# An antibody Fv against an Actinomycetes cold-shock protein

The starting design is an antibody Fv that sits against two helical stretches and a nearby loop of a cold-shock protein from Actinomycetes. All structures and binding outcomes here are computed predictions, and none comes from an experiment.

Target: MPTGRVKWYDVEKGFGFLSQDEGEDVYVRSSALPKGVEALKPGQRVEFGMAAGRRGPQALSLKLLEPPPSVRGGQARKEPAAHPRQAPDDLHGMIEDMITLLEAKVQPDLRRGKYPDRKTAQRIAEVVRGVARELDQ

Starting design: VH: QVQLVQSGAEVKKPGSSVKVSCKASGYTFTDYAMSWVRQAPGQGLEWIGGIRPDTGSTNYNAKFQGRVTITVDKSTTTAYMELSSLRSEDTAVYFCARGRSYYKTDNELVWGQGTTVTVSS VL: DIQMTQSPSSLSASVGDRVTITCKASQSIFFLVAWYQQKPGKAPKFLIYAALASASGVPDRFSGSGSGTDFTLTISSLQPEDFATYFCQQYRNGRWTFGQGTKLEIK

Folding the sequences together gives this model.
């Protein structure tokens, strides 16, 4: 299922938008919120189903991945792990694979003044985001 | 060139043990993980475990925990896999495979030729 | 343990065809998937790692894609030497698991 963050949500109007980790913004209505949730706050991490709507992608169901920021916020709060943290040796290997992919699939085109094709760029962006999430735990 | 050369075929009786060797050459032995994988006749691949030669640290598939010991001899650049309490379902081809480097960017896996182990009464 | 479910289990195709084989992981493995080719009586041959990267000497017709839980191996134009069994493998945490294999046969 796609994941992302709440971009903004208007409680009075009952709708808002989510930013995806990769892809266009996703429309969300109050009907897609989990039971007991009346509003979303900017920056909340979410997981959601997606369908095509008249004005682009629309969230079908939404799950909060972390609690709303507290009034005493100030430090980045680590998201509760959905999986065991990668051991250092495994994260090292994951990063080495990312470096290999960047050098093989991205840098050659850039050195020639060209962008990699869109499909390749999207795939590599997902790799980079995965590494970033593991580092940010 | 990188090579992994395994010991020859073994025929064993149930209840005994087998120790398969894997001689490595063409690279710095202690820089890379070594793993063991088996394939029963007509079946897929099954990971047994692996070892980090520089530290001796091992990691085993729970299915084999208690029956398998993976070791290395750095002086001969040879890895060993010993499987005890053999049963007929342990009949398989056993492969060693060089895994990831711990010290540089090299993710290419290299496989040994395989060692057939037959367990029959 | 992370399970790898590979499909189809077998596939018939002709030389020149484009073939796609899929693997699904039981939980996210990010991009940490490898693909292998195996011919009868031989050790597996390393094709693709990190979902997208080709191993040394692998022809350009082999490519990988996917992330998270869904991965594909594509052979863009089959050659006679490509008829073999193909396996995916996850290596997210140094504990390998393999798909059941896809036997690719000549039609």
């Amino acid at each position: 299922m796609p994941t992302g963050r709440v971009k903004w949500y208007d409680v009075e109007k009952g709708f808002g938008f989510l930013s995806q980790d990769e892809g266009e913004d996703v429309y969300v209505r109050s009907s897609a919120l989990p039971k007991g949730v009346e509003a979303l706050k900017p920056g909340q991490r979410v997981e959601f189903g997606m369908a095509a709507g008249r004005r682009g992608p629309q969230a079908l169901s939404l799950k909060l991945l972390e609690p709303p920021p507290s009034v005493r916020g100030g430090q980045a709060r680590k998201e509760p792990a959905a999986h065991p943290r990668q051991a250092p040796d495994d994260l090292h290997g994951m990063i080495e694979d990312m470096i290999t992919l960047l050098e093989a699939k991205v840098q050659p085109d850039l050195r020639r003044g060209k962008y990699p094709d869109r499909k390749t760029a999207q795939r590599i962006a997902e790799v980079v985001r995965g590494v970033a999430r593991e580092l940010d735990q | 060139q990188v090579q992994l050369v395994q010991s020859g075929a073994e025929v064993k009786k149930p209840g005994s043990s087998v120790k398969v060797s894997c001689k490595a050459s063409g690279y710095t032995f202690t820089d890379y993980a070594m793993s063991w994988v088996r394939q029963a006749p007509g079946q897929g691949l099954e990971w047994i475990g692996g070892i980090r030669p520089d530290t001796g640290s091992t990691n085993y598939n729970a299915k084999f925990q208690g029956r398998v010991t993976i070791t290395v001899d750095k002086s001969t650049t040879t890895a060993y896999m010993e499987l005890s309490s053999l049963r007929s379902e342990d009949t398989a081809v056993y492969f060693c495979a060089r895994g990831r480097s711990y010290y540089k960017t090299d993710n290419e896996l290299v496989w040994g030729q395989g060692t057939t182990v037959t367990v029959s009464s | 343990d992370i399970q790898m479910t590979q499909s189809p289990s077998s596939l018939s195709a002709s030389v020149g065809d484009r073939v796609t084989i899929t693997c699904k992981a039981s939980q996210s493995i990010f991009f940490l998937v490898a693909w292998y080719q195996q011919k009868p009586g031989k050790a597996p041959k390393f094709l693709i790692y990190a979902a997208l990267a080709s191993a040394s000497g692998v022809p350009d017709r082999f490519s990988g894609s996917g992330s998270g839980t869904d991965f594909t191996l594509t052979i863009s134009s089959l050659q006679p030497e490509d008829f073999a069994t193909y396996f995916c493998q996850q290596y997210r945490n140094g504990r390998w698991t393999f798909g059941q294999g896809t036997k690719l046969e000549i039609k």

Binder residues carry HC (heavy chain) or LC (light chain), and unmarked residues belong to the target. Numbering is sequential along each chain and follows no antibody scheme.

The heavy chain makes mostly polar contacts, including salt bridges from HC Arg52 to Asp89 and from HC Arg100 to Asp97. The light chain covers a more hydrophobic surface that includes Met94, Leu101 and Val127. Each mutant is compared with the parent, the best design up to that point.

## The light chain's second and third loops

Problem: LC Leu52 rests against Leu101 and Arg123. What does LC L52M do?

Solution: The swap is expected to help, and it is carried forward. LC Met52 keeps both contacts, adds Ile124 and makes a backbone hydrogen bond to Lys105. Elsewhere, HC Asn107 gains a hydrogen bond to Thr100, while LC Arg92 loses one to Gln86. The longer, more flexible side chain probably reaches further along this surface.

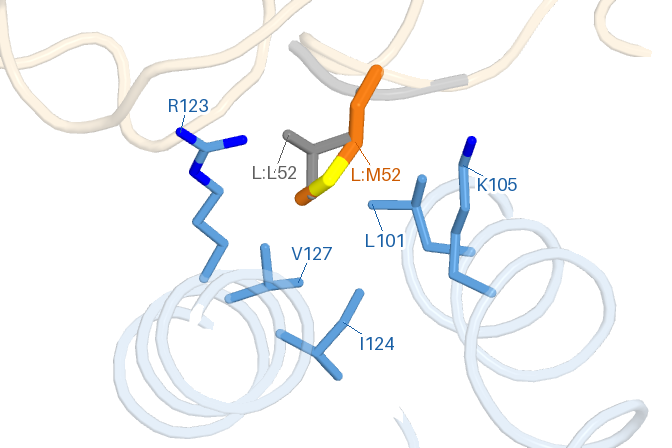
LC L52M, with the old side chain gray, the new one orange, and target residues Leu101, Lys105, Arg123 and Ile124 blue. Here and below, any dashes link polar atoms that lie close in one sampled model; a bond that most other predictions lack is treated as absent in the text.

Problem: LC Gly94 only grazes Asp90. How does LC G94N fare?

Solution: Little change is expected, so the parent stays. Asparagine also just brushes Asp90, apparently finding no useful partner, and HC Thr105 loses its packing against Glu96.

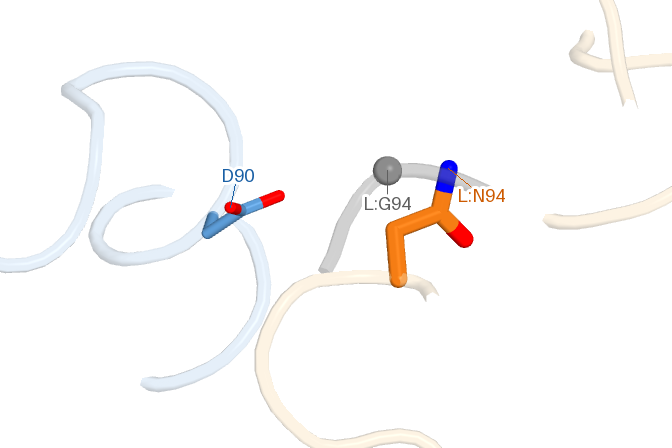
LC G94N beside the target's Asp90.

Problem: LC Tyr91 hydrogen-bonds to Asp97. What follows from LC Y91D?

Solution: This is expected to hurt badly. The binder cannot be placed reliably, so its new contacts are unknown. Aspartate removes the hydroxyl donor and likely brings a repelling negative charge near Asp97.

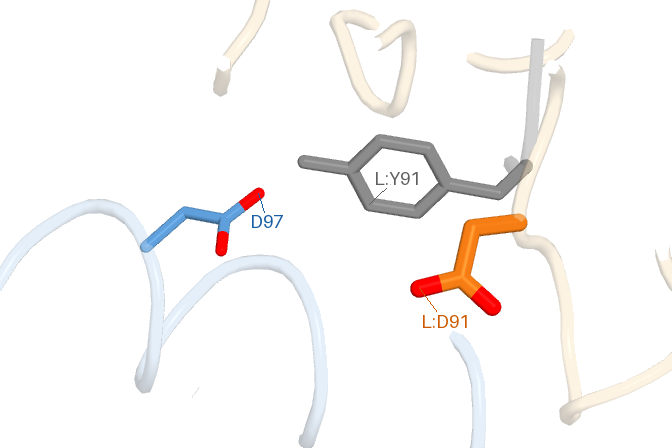
LC Y91D with the target's Asp97.

## The helix around Met94 and Asp97

Problem: HC Arg100 forms a salt bridge with Asp97, lies against Gly93 and hydrogen-bonds to that glycine's backbone. What about HC R100N?

Solution: Predicted binding suffers greatly, and no dependable pose emerges. Short, neutral asparagine cannot make the salt bridge and probably cannot span both partners.

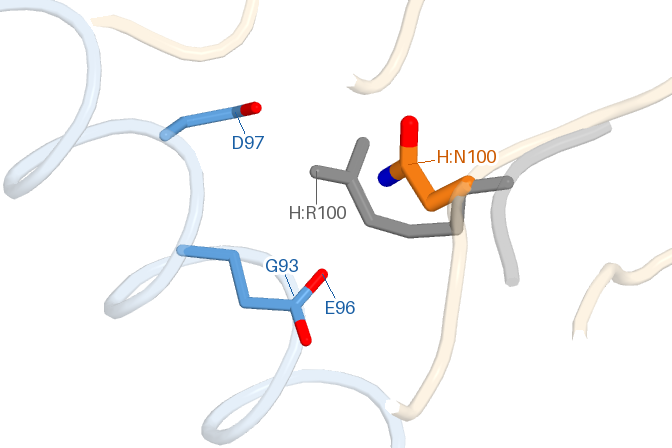
HC R100N with the target's Gly93, Glu96 and Asp97.

Problem: HC Asn107 hydrogen-bonds to Asp97 and Thr100, and the framework residue LC Tyr49 leans on Thr100. How does HC N107S + LC Y49W compare?

Solution: Together the swaps are expected to hurt a great deal. HC Ser107 bonds only to Asp97, while LC Trp49 covers Asp97, Thr100 and Leu101. LC Arg92 regains Gln86, but LC Phe31 loses Leu101, LC Ala50 loses Asp97 and LC Met52 loses its bond to Lys105. The large indole may displace its neighbours, although neither swap is tested alone.

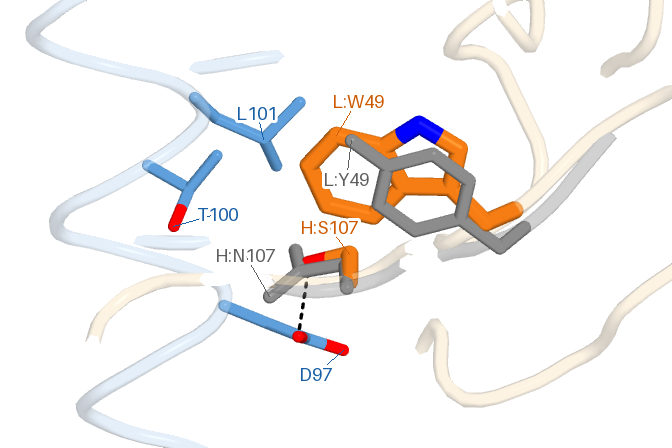
HC N107S + LC Y49W near Asp97, Thr100 and Leu101, with the parent laid onto the mutant's pose.

Problem: LC Leu32 sits against Met94. What is the effect of LC L32W?

Solution: Tryptophan is expected to hurt severely, and it leaves the binding pose uncertain. A space that suits leucine may be too tight for a rigid double ring.

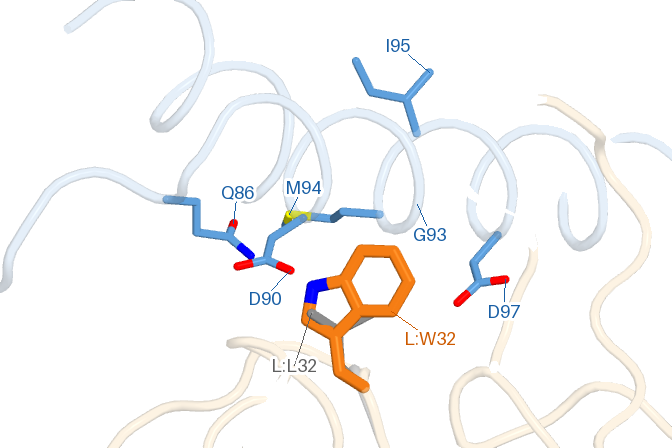
LC L32W laid onto the parent's pose, near Asp90, Gly93, Met94 and Asp97.

## The target loop around Gln86

Problem: In the parent, LC Arg92 makes only glancing contact with His83, Pro84, Gln86 and Asp90. What happens with LC R92Y?

Solution: Tyrosine is expected to help, and this mutant becomes the parent. LC Tyr92 lies against His83 and Gln86, with a backbone hydrogen bond to the latter, and LC Phe30 picks up Gly130. The ring plausibly gives the loop a firmer surface than flexible arginine does.

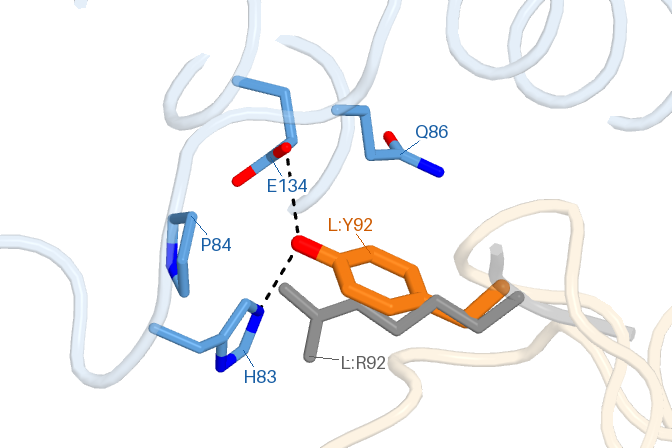
LC R92Y with the target's His83, Pro84, Gln86 and Glu134.

Problem: HC Arg52 pairs with Asp89, and LC Tyr92 holds His83 and Gln86. What does HC R52Y + LC Y92M do?

Solution: The pair is expected to hurt sharply. HC Tyr52 merely skims Asp90, and LC Met92 finds no lasting contact. LC Ser67 gains Glu126, but hydrogen bonds from HC Thr105 to Glu96 and HC Asn107 to Asp97 disappear. Losing the salt bridge, the loop contacts or both could be responsible.

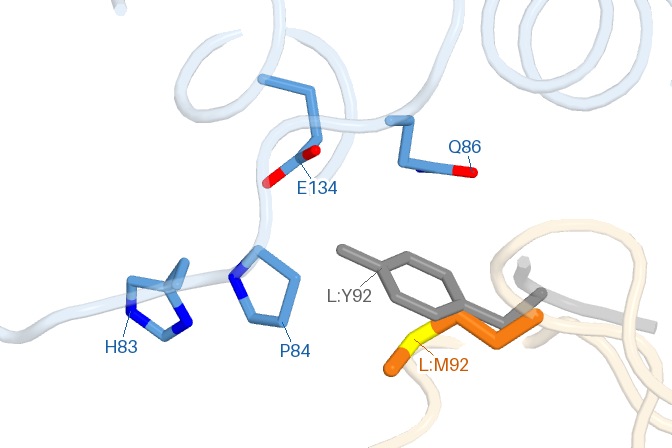
LC Y92M with the target's His83, Pro84, Gln86 and Glu134.

## The light chain beside Asp97 and Leu101

Problem: LC Ala50 touches Asp97 and Leu101. How does LC A50M fare?

Solution: It is expected to hurt heavily, and the modelled complex is too uncertain to give contacts. Alanine's methyl group already meets the helix, so there is probably no room for more.

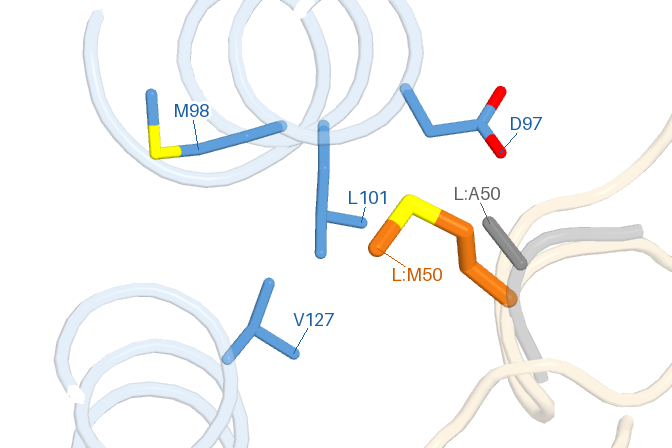
LC A50M with the target's Asp97, Met98, Leu101 and Val127.

Problem: LC A50L replaces the same alanine, against Asp97 and Leu101, with a branched side chain. What results?

Solution: Leucine too is expected to hurt greatly, again without a trustworthy pose. Two differently shaped hydrophobic residues fare alike, which suggests that size is the obstacle.

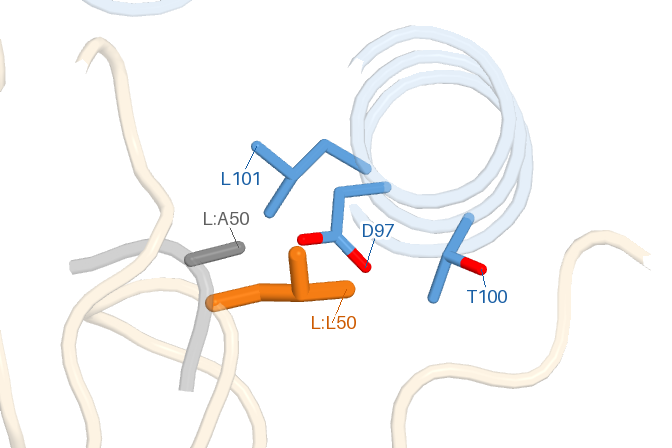
LC A50L laid onto the parent's pose, near Asp97, Thr100 and Leu101.

## The heavy chain's third loop and the adjoining light-chain surface

Problem: HC Ser101 scarcely reaches His92. What comes of HC S101Y?

Solution: The swap is expected to hurt. HC Tyr101 meets Asp89 and Asp90 and hydrogen-bonds to Asp90, but HC Thr105 and HC Asn107 lose their bonds to Glu96 and Asp97, respectively. The new contacts seem to come at the expense of the rest of the loop.

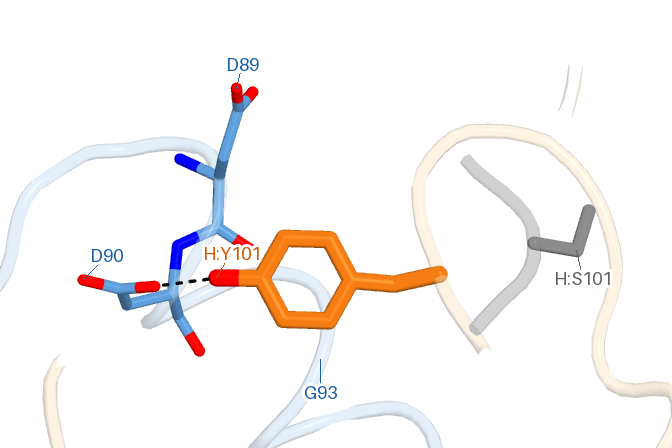
HC S101Y with the target's Asp89, Asp90 and Gly93.

Problem: LC Phe30 rests on Met94, Gly130 and Glu134, while LC Ala53 hardly meets Leu101. How does LC F30I + LC A53L compare?

Solution: This combination is expected to help, and both swaps are kept. The pose shifts: LC Ile30 retains those three partners and adds Val127, and LC Leu53 covers Thr100 and Leu101. LC Leu32 gains Asp97, and LC Tyr92 gains Met94 and Glu134. In exchange, HC Asn107 loses its bond to Asp97, LC Phe31 leaves Met94 and LC Tyr49 leaves Thr100. A closer hydrophobic fit is plausible, but the credit cannot be divided between the swaps.

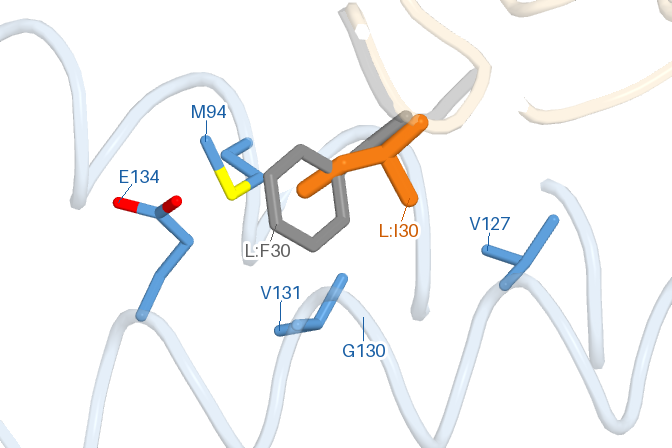
LC F30I near Met94, Val127, Gly130 and Glu134, with the previous parent laid onto the new pose.

Problem: HC Arg100 lies on Gly93 and pairs with Asp97. LC Tyr92 now contacts Gln86, Met94 and Glu134, with hydrogen bonds to Gln86 and Glu134. What about HC R100Y + LC Y92R?

Solution: These swaps are expected to hurt a lot. In a shifted pose, HC Tyr100 touches and hydrogen-bonds to Asp97, while LC Arg92 keeps the backbone bond to Gln86 and forms a salt bridge with Glu134. LC Ile30 loses Val127, and LC Tyr49 loses a contact with Asp97. The new charge pair apparently cannot repay the lost salt bridge and ring packing, though each swap's share is unknown.

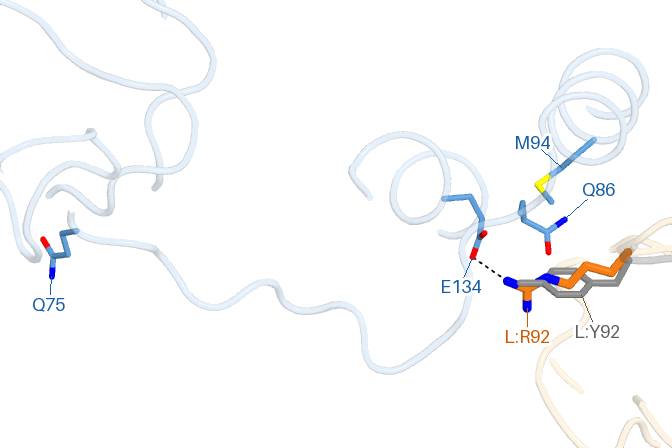
LC Y92R with the target's Gln75, Gln86, Met94 and Glu134.

Problem: HC Thr105 now only brushes Glu96 and Thr100. What does HC T105R do?

Solution: Arginine is expected to help, and it joins the parent. It lies along Glu96, Ile99 and Thr100 and forms salt bridges with Glu96 and Glu103. Hydrogen bonds appear from HC Arg100 to the Gly93 backbone, HC Asn107 to Asp97 and LC Ser67 to Arg123, while LC Gly94 loses a backbone bond to Asp90. Length and positive charge likely let it engage acids that threonine cannot.

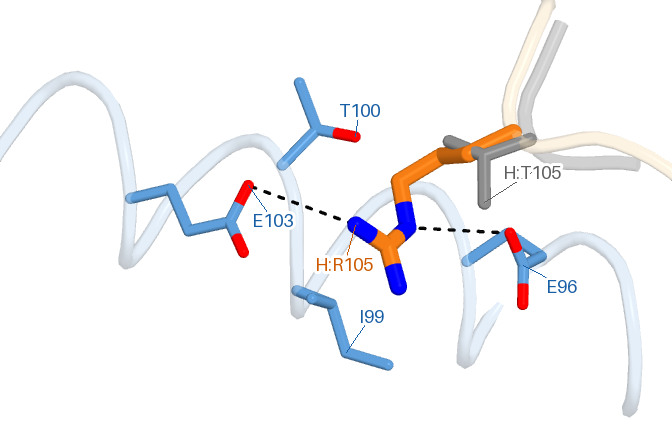
HC T105R with the target's Glu96, Ile99, Thr100 and Glu103.

Problem: LC Tyr49 sits against Asp97. What is the effect of LC Y49F?

Solution: The swap is expected to be roughly neutral, and the parent is retained. LC Phe49 only grazes Asp97, while LC Leu53 gains Lys105. The hydroxyl appears to contribute little.

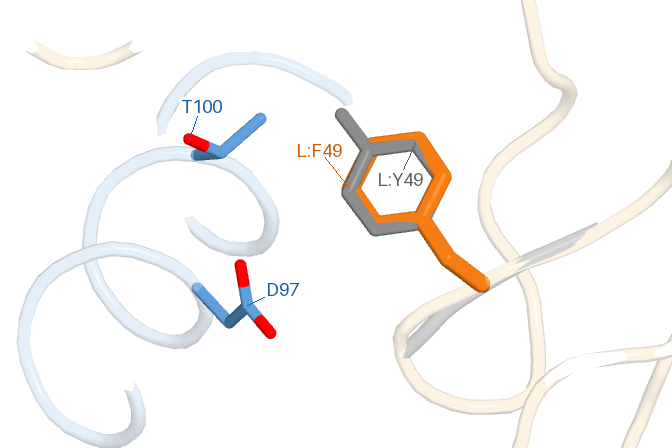
LC Y49F with the target's Asp97 and Thr100.

## The whole interface

The best design carries HC T105R + LC F30I + LC L52M + LC A53L + LC R92Y, and its predicted binding is far better than that of the starting design.

Final design: VH: QVQLVQSGAEVKKPGSSVKVSCKASGYTFTDYAMSWVRQAPGQGLEWIGGIRPDTGSTNYNAKFQGRVTITVDKSTTTAYMELSSLRSEDTAVYFCARGRSYYKRDNELVWGQGTTVTVSS VL: DIQMTQSPSSLSASVGDRVTITCKASQSIIFLVAWYQQKPGKAPKFLIYAAMLSASGVPDRFSGSGSGTDFTLTISSLQPEDFATYFCQQYYNGRWTFGQGTKLEIK

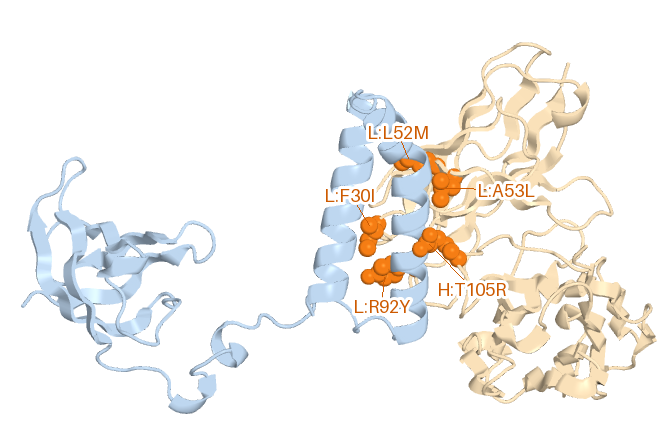
The final complex, with the target pale blue, the binder pale orange and side chains that differ from the start as orange spheres.

The predictions favor long, positive side chains along the target's acidic helix: HC Arg52 at Asp89, HC Arg100 at Asp97, and HC Arg105 at Glu96 and Glu103. Asp97 also takes hydrogen bonds from LC Tyr91 and HC Asn107.

Over Met94, Leu101 and Val127, they favor a hydrophobic light-chain surface built from LC Phe31, LC Leu32 and flexible LC Met52, with LC Ile30 and LC Leu53 supported only as a pair. Beside Gln86, they prefer the aromatic ring of LC Tyr92.

They argue against enlarging LC Ala50, putting tryptophan in place of LC Leu32, making LC Tyr91 acidic, or trading HC Arg100 for a short neutral residue. Added bulk at HC Ser101 also calls for caution, since tyrosine there gains contacts while established hydrogen bonds are lost.